Target, the regulatory protein ArsR from Fluviicola: MGAIKFANYPQTQIRKSDVARAVSVPARITILKEIIAEGRTNGLYLTEVLRLSQPTIHHHLMVLKSSGLIKGDYFEESYFWYLNSECENELNAISWFLED

Starting antibody Fv: VH: QVQLQESGPGLVKPSETLSLTCTVSGGSESSSLNRGGWIRQPPGKGLEWIGSIVLLRITRYNPSLKSRVTISVDTSKNQFSLKMNSMTAADTAVYYCARNGGPFGDEEAPPRRNPFRYWGQGTLVTVSS VL: QSALTQPPSVSGAPGQRVAISCTGSSAEFGLYSSIHWYQQLPRTAPKLLIYGNSHRASGVPDRFSGSQSGTSASLVITGLQPEDEADYFCQSWDHRRSSLVFGTGTKVTVL

Predicted complex (target, then binder):
Amino acid sequence: MGAIKFANYPQTQIRKSDVARAVSVPARITILKEIIAEGRTNGLYLTEVLRLSQPTIHHHLMVLKSSGLIKGDYFEESYFWYLNSECENELNAISWFLED
Amino acid sequence: QVQLQESGPGLVKPSETLSLTCTVSGGSESSSLNRGGWIRQPPGKGLEWIGSIVLLRITRYNPSLKSRVTISVDTSKNQFSLKMNSMTAADTAVYYCARNGGPFGDEEAPPRRNPFRYWGQGTLVTVSS
Amino acid sequence: QSALTQPPSVSGAPGQRVAISCTGSSAEFGLYSSIHWYQQLPRTAPKLLIYGNSHRASGVPDRFSGSQSGTSASLVITGLQPEDEADYFCQSWDHRRSSLVFGTGTKVTVL
Repeated sequence: MGAIKFANYPQTQIRKSDVARAVSVPARITILKEIIAEGRTNGLYLTEVLRLSQPTIHHHLMVLKSSGLIKGDYFEESYFWYLNSECENELNAISWFLED
Repeated sequence: QVQLQESGPGLVKPSETLSLTCTVSGGSESSSLNRGGWIRQPPGKGLEWIGSIVLLRITRYNPSLKSRVTISVDTSKNQFSLKMNSMTAADTAVYYCARNGGPFGDEEAPPRRNPFRYWGQGTLVTVSS
Repeated sequence: QSALTQPPSVSGAPGQRVAISCTGSSAEFGLYSSIHWYQQLPRTAPKLLIYGNSHRASGVPDRFSGSQSGTSASLVITGLQPEDEADYFCQSWDHRRSSLVFGTGTKVTVL
């Protein structure tokens, strides 16, 4: 939970701010584009593709997760990241950042 | 129970534009359209991917066809469409619309790379003078 | 041009085992390859058979299995049945071209 005073800002503005933060860094835009293209990704693959450290990739994934844009889950003993279908409207709203 | 049906002309003149529509039923309006795609198959030959919708405003295309293909979405009609310019005899094929129906929705697992779980029956498009 | 190469045809008698190869390059098989297989009965649309290298789609008999190693994938049909006579296509993603690609196709004939 952020330090924002609830009486000062509507929840919808806080939500929009969280989504905007998610796309404010090129690495997170790249991660989202990878997931959109492939359906899913994992941390090890992202480390190789983006050439960033595992802790850096993990941080970016946590920011994306806390924004609600992605989810993570185990499948067949591997942990995967994928788009949160409940946030399809938010994903469409930020599509300019995700276009080529 | 997602179902797809192609519609459009079966005959196109050389150099003209093909226009096909895929109507999707049995899913929610917005989520059912954002994973659709088009695949074609010349008679007696293999399958060729034309392009896929990723999000309502984001589409991916086969690089060999990209210069003459446009895929678009009409959410009010629960449809997505294919336009292909400059048709030639080599473009004669059965055209399928298909959809990745959230490949892990049936098994509650993360999506995999783009399997097409739902297909229309296909429509033959003949390019002849 | 990316290609997933499959044998043009394979055949077997009822009850026999047939295998279909799908061979490509590092572009199609990367670190996390995910090969899908489709069955196309005569004059019908393709149908998803195997996804993610080895998972059977809903309703697919367990006599169908898939595997992947290196830059090759394999679809195996054990206990071959007359209704298995069809065309079979593999599918992958070409990382170099950012393009979805189908294999060249294999006709299975039941003798």

H: and L: mark the antibody's heavy and light chains, each numbered sequentially; unprefixed residues belong to the target. At the site, CDR-H2 rests on helical residues, including Ile36, Leu91, Asn92 and Leu98. CDR-H3 covers the strand aromatics Phe75, Phe80 and Tyr82, while CDR-L1 meets Asn42 and Tyr45. All structures and outcomes here are model predictions, untested by experiment. Each variant is built on, and compared with, the incumbent, the best design so far.

## Variant 1

H:leucine 56 to alanine comes with H:isoleucine 58 to leucine. H:Leu56 packs against Asn92 and hydrogen-bonds to it through its backbone; H:Ile58 touches Ser95 and Leu98. The pair renders the binder less potent in the prediction and is dropped. H:Ala56 keeps only the backbone bond, and H:Leu58 trades Leu98 for Glu99. Either loss of packing could be responsible.

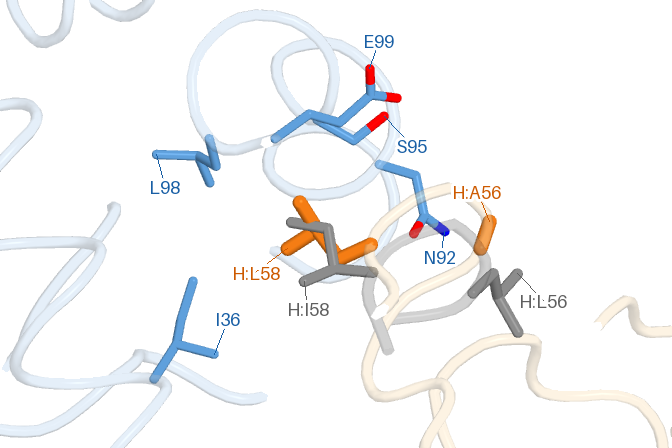
H:leucine 56 to alanine and H:isoleucine 58 to leucine near Asn92, Ser95 and Leu98, with old side chains gray, new ones orange and target residues blue. Throughout, dashed lines are the polar contacts of just the one model drawn; a bond that most other predictions lack is treated as absent in the text.

## Variant 2

H:leucine 55 to isoleucine alters a residue resting on Leu91. On this prediction, the mutation would make binding weaker, so leucine stays. The model cannot place the variant reliably; branching nearer the backbone may spoil the fit against Leu91.

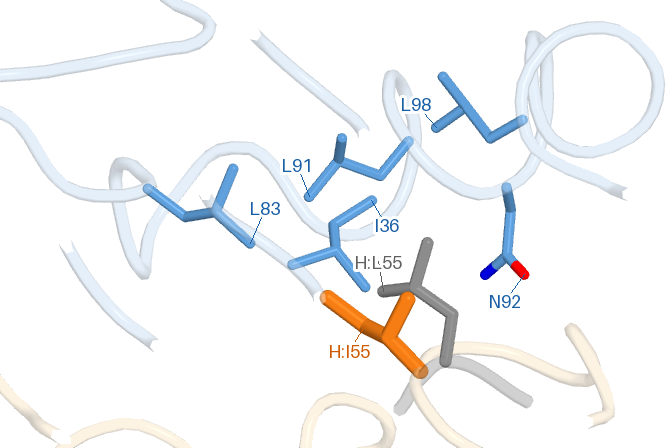
H:leucine 55 to isoleucine near Leu83 and Leu91.

## Variant 3

H:leucine 56 to tyrosine replaces the side chain lying against Asn92. Placed in the incumbent, it favorably shifts predicted binding and is kept. H:Tyr56 reaches Ile36, Leu91, Asn92, Ser95, Leu98 and Glu99, hydrogen-bonding to Asn92's side chain and backbone. A large ring with a polar tip probably suits this partly greasy, partly polar surface. Meanwhile H:Leu55 leaves Leu91, and H:Ile58 moves to Lys33 and Ile36.

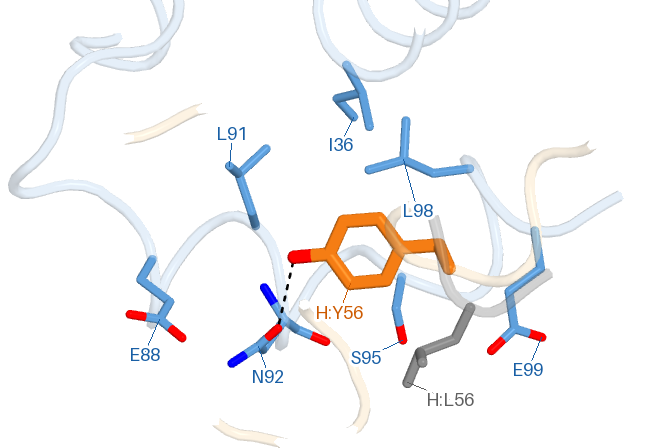
Overlay of H:leucine 56 to tyrosine among Ile36, Leu91, Asn92 and Leu98.

## Variant 4

H:valine 54 to threonine accompanies L:tyrosine 32 to lysine. The valine touches Ala37; the tyrosine touches Asn42, Tyr45 and Phe80. Together they render the binder more potent in the model, and both carry forward. H:Thr54 only grazes Ile36 and Ala37. L:Lys32 retains Asn42 and Phe80 and hydrogen-bonds to Ser78, while L:Leu31 gains Asn42, Leu44 and Glu48. The flexible lysine may let CDR-L1 settle better, though neither mutation is tried alone.

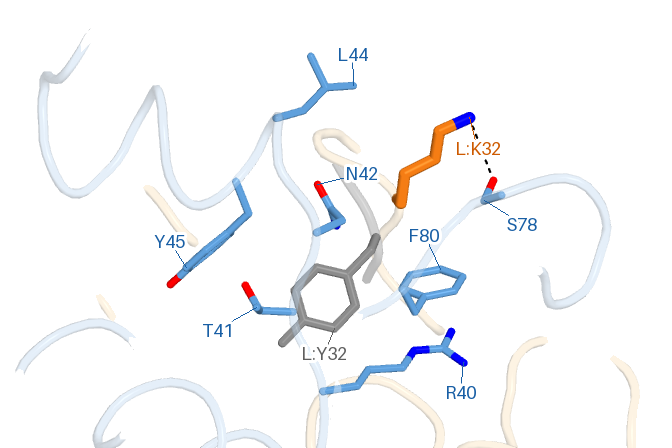
L:tyrosine 32 to lysine beside Asn42, Ser78 and Phe80.

## Variant 5

H:threonine 59 to aspartate joins L:tryptophan 93 to arginine. The threonine's backbone hydrogen-bonds to Asp100, and the tryptophan hydrogen-bonds to Tyr45. On this prediction, binding would be much weaker, so the incumbent stands. No dependable pose emerges. Aspartate could repel Asp100, but this pair cannot apportion blame.

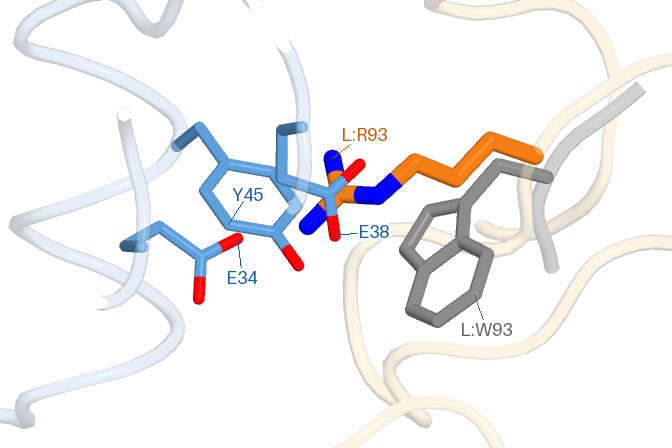
L:tryptophan 93 to arginine near Glu34, Glu38 and Tyr45.

## Variant 6

H:tyrosine 56 to asparagine is paired with H:phenylalanine 104 to threonine. The tyrosine spans the patch around Asn92; the phenylalanine touches Ser85. In the incumbent, these mutations shift predicted binding very unfavorably and are discarded. The pose is uncertain, but two rings give way to small polar groups, plausibly leaving too little surface to pack.

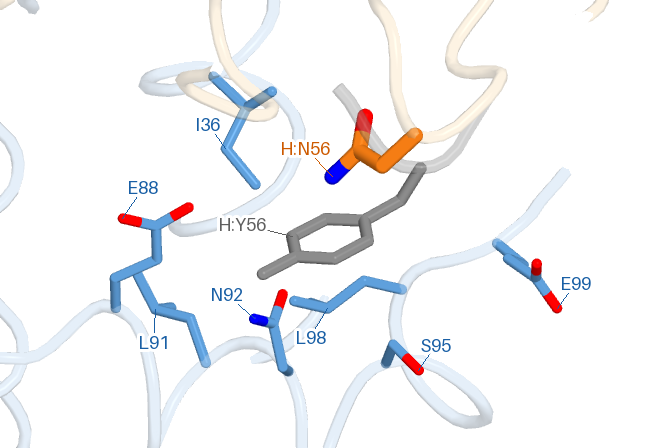
H:tyrosine 56 to asparagine near Leu91, Asn92 and Leu98.

## Variant 7

H:isoleucine 58 to histidine comes with L:lysine 32 to threonine. The isoleucine lies against Lys33 and Ile36; the lysine touches Asn42 and Phe80 and bonds to Ser78. The pair renders the binder far less potent in the model, and neither stays. With no trustworthy pose, the cause is open: histidine is more polar than isoleucine, and threonine may fall short of Ser78.

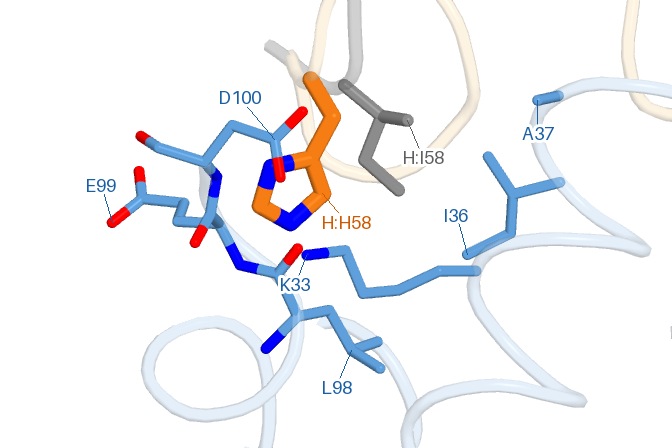
H:isoleucine 58 to histidine near Lys33 and Ile36.

## Variant 8

H:isoleucine 58 to aspartate changes the Lys33 and Ile36 contact alone. On this prediction, it would make binding much weaker, and isoleucine remains. Again the complex cannot be modelled confidently. Despite the nearby lysine, this position probably needs hydrophobic packing, and burying a carboxylate against Ile36 would be costly.

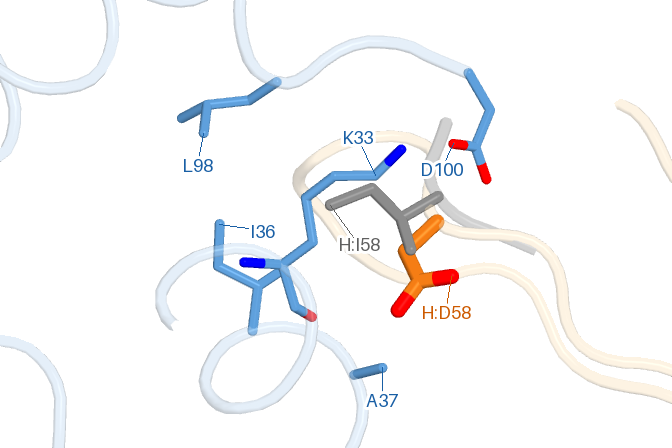
H:isoleucine 58 to aspartate near Lys33, Ile36 and Leu98.

## Variant 9

L:tryptophan 93 to arginine now singly replaces the residue hydrogen-bonded to Tyr45. Placed in the incumbent, it favorably shifts computed binding and is adopted. L:Arg93 preserves that bond, packs against Glu38 and Tyr45, and forms a salt bridge with Glu34. H:Arg35 also takes over from H:Arg113 in pairing with Glu38. Positive charge apparently suits this acidic helix, casting suspicion on H:Asp59 in variant 5.

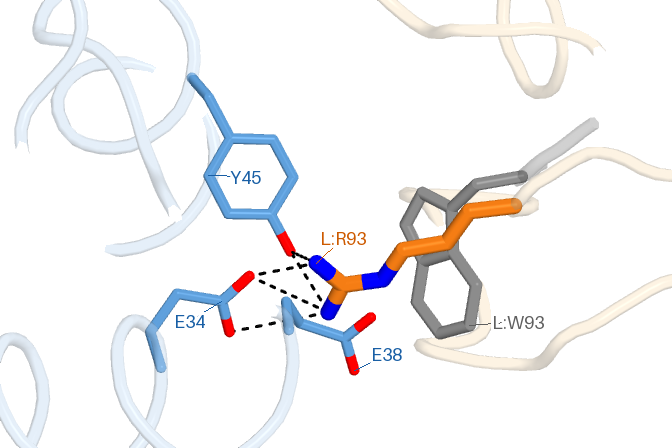
L:tryptophan 93 to arginine with Glu34, Glu38 and Tyr45.

## Variant 10

H:tyrosine 56 to glycine removes the side chain covering Ile36, Leu91, Asn92, Ser95 and Leu98. This renders the binder far less potent in the prediction, so tyrosine stays. The pose shifts: H:Gly56 makes just a backbone hydrogen bond to Glu88, and H:Arg35 loses Glu38. The ring seems to anchor the wider interface.

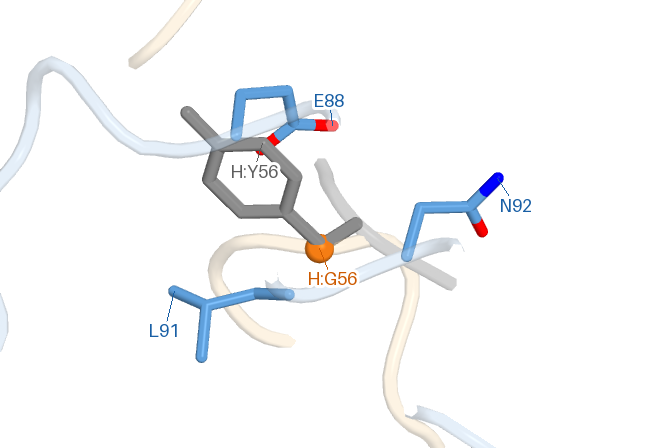
Overlay of H:tyrosine 56 to glycine near Glu88, Leu91 and Asn92.

## Variant 11

L:serine 33 to leucine accompanies L:histidine 95 to tyrosine. The serine has no persistent target contact; the histidine touches Tyr45. On this prediction, the pair would make binding stronger, and both enter the incumbent. L:Leu33 now meets Tyr45, while L:Tyr95 covers Tyr45, Glu48 and Val49. Larger side chains likely bury more of this helix, although their separate contributions are unknown.

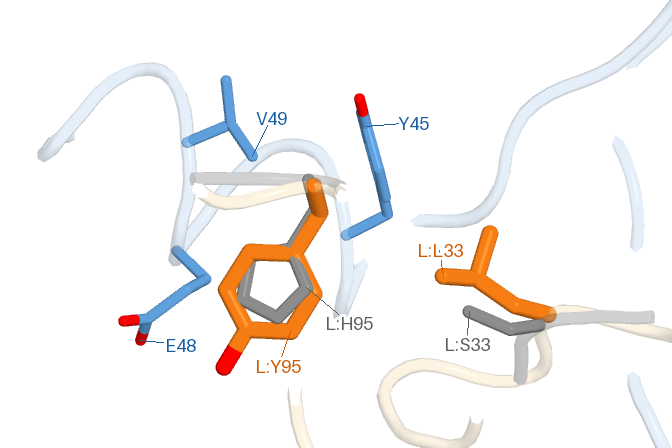
L:serine 33 to leucine and L:histidine 95 to tyrosine around Tyr45, Glu48 and Val49.

## Variant 12

H:tyrosine 56 to phenylalanine joins H:arginine 113 to histidine. The tyrosine packs from Leu91 to Leu98 and bonds to Asn92; the arginine forms a salt bridge with Glu76 but sits near the like-charged Arg40. In the incumbent, the pair unfavorably shifts predicted binding and is rejected. H:Phe56 still packs broadly without the hydrogen bond, and H:His113 merely brushes Arg40. Either missing polar interaction could matter.

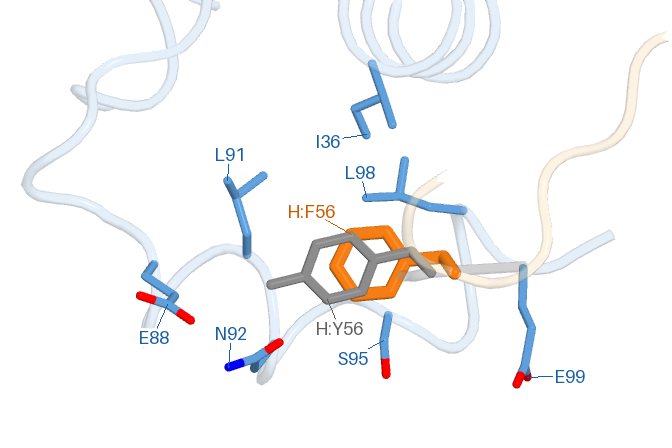
H:tyrosine 56 to phenylalanine among Leu91, Asn92 and Leu98.

## Variant 13

H:serine 31 to threonine comes with H:serine 32 to asparagine. H:Ser31 skims Glu88, while H:Ser32 hydrogen-bonds to it through both backbone and side chain. The mutations render the binder less potent in the model, so both serines remain. Neither replacement holds a target contact, suggesting that larger residues fit poorly beside Glu88.

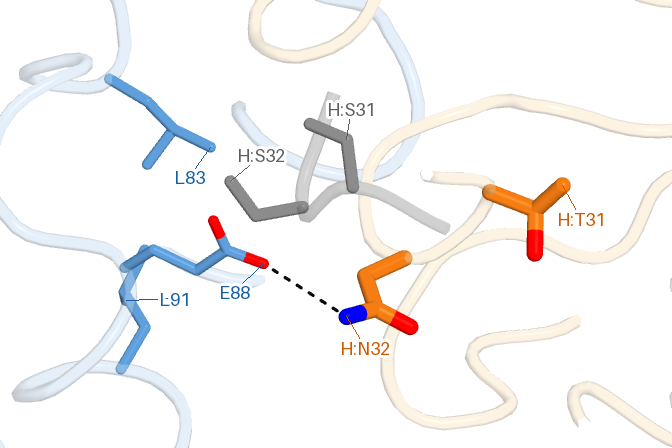
H:serine 31 to threonine and H:serine 32 to asparagine near Glu88.

## Variant 14

H:proline 111 to valine is combined with H:arginine 113 to methionine. The proline touches Arg40, Phe75 and Phe80; the arginine lies between Glu76 and Arg40. On this prediction, binding would be about the same, leaving the incumbent in place. H:Val111 retains only Phe75, while H:Met113 packs against Arg40 and Phe75. New packing and relief from repulsion may offset the lost salt bridge.

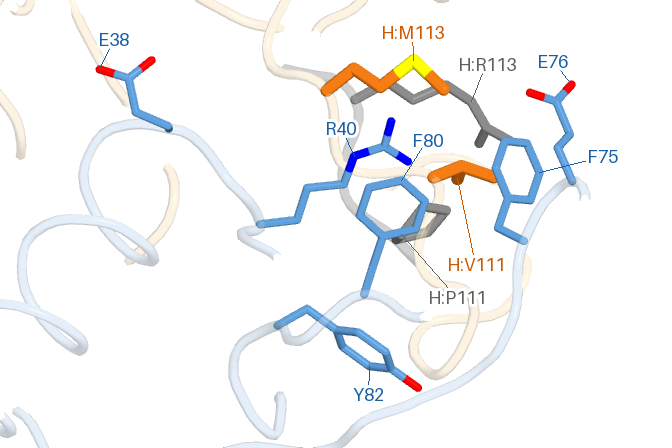
H:proline 111 to valine and H:arginine 113 to methionine near Arg40, Phe75 and Glu76.

## Variant 15

H:threonine 59 to aspartate singly changes a residue whose backbone and side chain both now bond to Asp100. Placed in the incumbent, it unfavorably shifts modelled binding and is dropped. H:Asp59 loses both bonds and puts two negative charges close together, consistent with the repulsion suspected in variant 5.

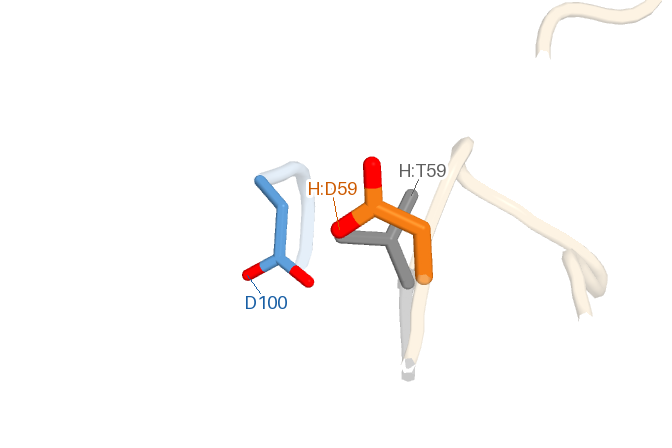
H:threonine 59 to aspartate beside Asp100.

## Variant 16

H:tyrosine 56 to glycine accompanies H:arginine 112 to histidine. The tyrosine grips the Asn92 patch; the arginine touches Gly39 and Tyr82 and bonds to Leu83's backbone. The pair renders the binder far less potent in the prediction and is discarded. H:Gly56 hardly reaches Glu99, and H:His112 only grazes Gly39 and Arg40. Glycine alone was very costly in variant 10, so the histidine's share is unclear.

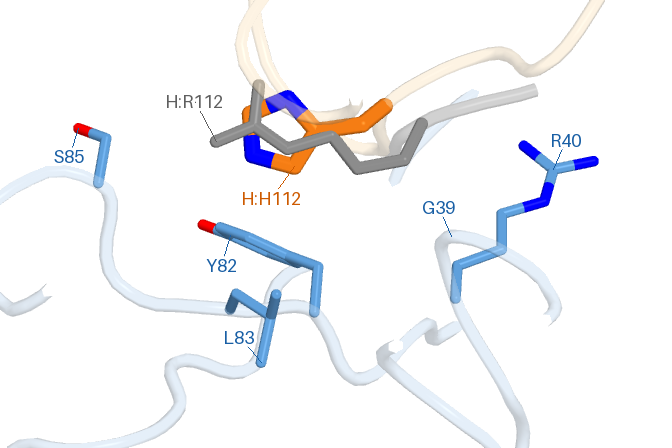
H:arginine 112 to histidine near Gly39, Tyr82 and Leu83.

## Variant 17

H:leucine 55 to isoleucine joins H:proline 111 to tyrosine. The leucine now lacks a stable contact; the proline touches Arg40, Phe75 and Phe80. On this prediction, binding would be essentially no different, and the incumbent holds. H:Ile55 also stays clear of the target, perhaps explaining why it is tolerated here, unlike in variant 2. H:Tyr111 contacts only Phe75 despite its size.

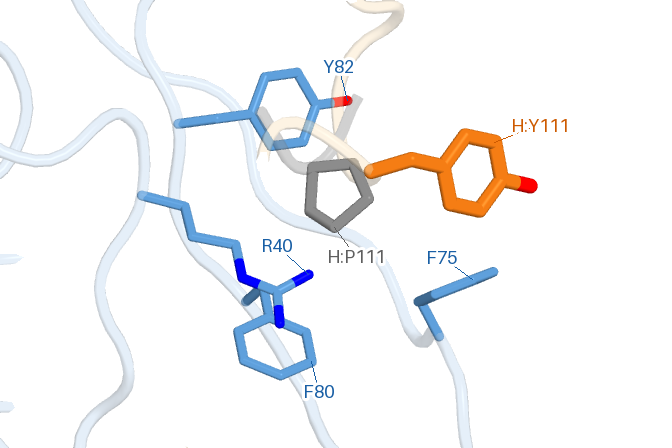
H:proline 111 to tyrosine near Arg40, Phe75 and Phe80.

## Variant 18

H:arginine 60 to tryptophan comes with H:proline 111 to methionine. The arginine touches Ala37; the proline meets Arg40, Phe75 and Phe80. In the incumbent, the pair shifts predicted binding very unfavorably and is rejected. H:Met111 keeps only Phe75. H:Trp60 covers Ile36 and Ala37, which H:Thr54 loses, and H:Arg35 parts from Glu38. Since variants 14 and 17 tolerate replacing the proline, crowding by tryptophan is the likelier cause, though unproven.

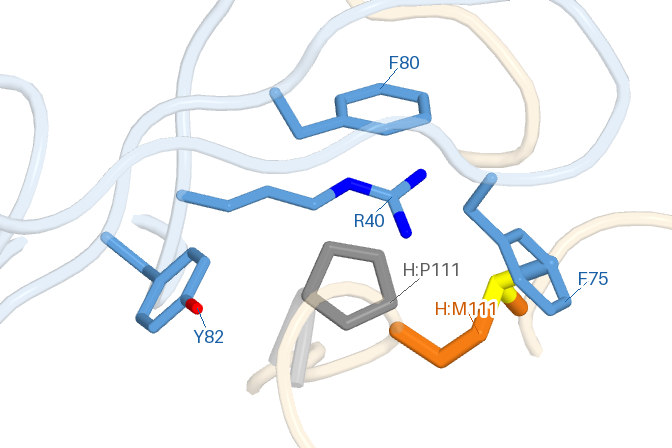
H:proline 111 to methionine near Arg40, Phe75 and Phe80.

## The resulting design

The best design overall is variant 11: VH: QVQLQESGPGLVKPSETLSLTCTVSGGSESSSLNRGGWIRQPPGKGLEWIGSITLYRITRYNPSLKSRVTISVDTSKNQFSLKMNSMTAADTAVYYCARNGGPFGDEEAPPRRNPFRYWGQGTLVTVSS VL: QSALTQPPSVSGAPGQRVAISCTGSSAEFGLKLSIHWYQQLPRTAPKLLIYGNSHRASGVPDRFSGSQSGTSASLVITGLQPEDEADYFCQSRDYRRSSLVFGTGTKVTVL

It carries H:Thr54, H:Tyr56, L:Lys32, L:Leu33, L:Arg93 and L:Tyr95. Its interface is modelled with confidence, and it is predicted to bind far better than the start.

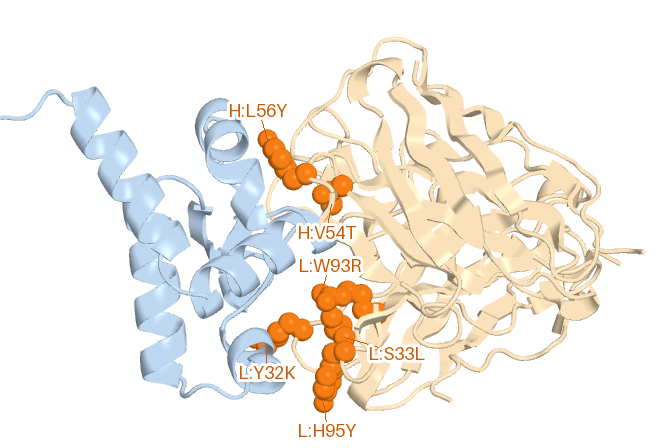
The final complex, target pale blue and binder pale orange, with side chains that differ from the start as orange spheres.

The predictions favor a large aromatic with a hydrogen-bonding tip, H:Tyr56, over Leu91, Asn92 and Leu98, beside hydrophobic H:Ile58 against Ile36. They favor positive charge facing Glu34 and Glu38, supplied by L:Arg93 and H:Arg35, and small hydroxyl residues, H:Ser32 and H:Thr59, at Glu88 and Asp100. With support only from paired mutations, they also favor the long polar L:Lys32 reaching Ser78, and bulky L:Leu33 and L:Tyr95 around Tyr45.

CDR-H3 covers the strand aromatics, but no tested change at H:111 or H:113 improves predicted binding. The models advise against small residues at H:56, aspartate at H:58 or H:59 and, more tentatively, enlarging the H:31 and H:32 serines or placing tryptophan at H:60.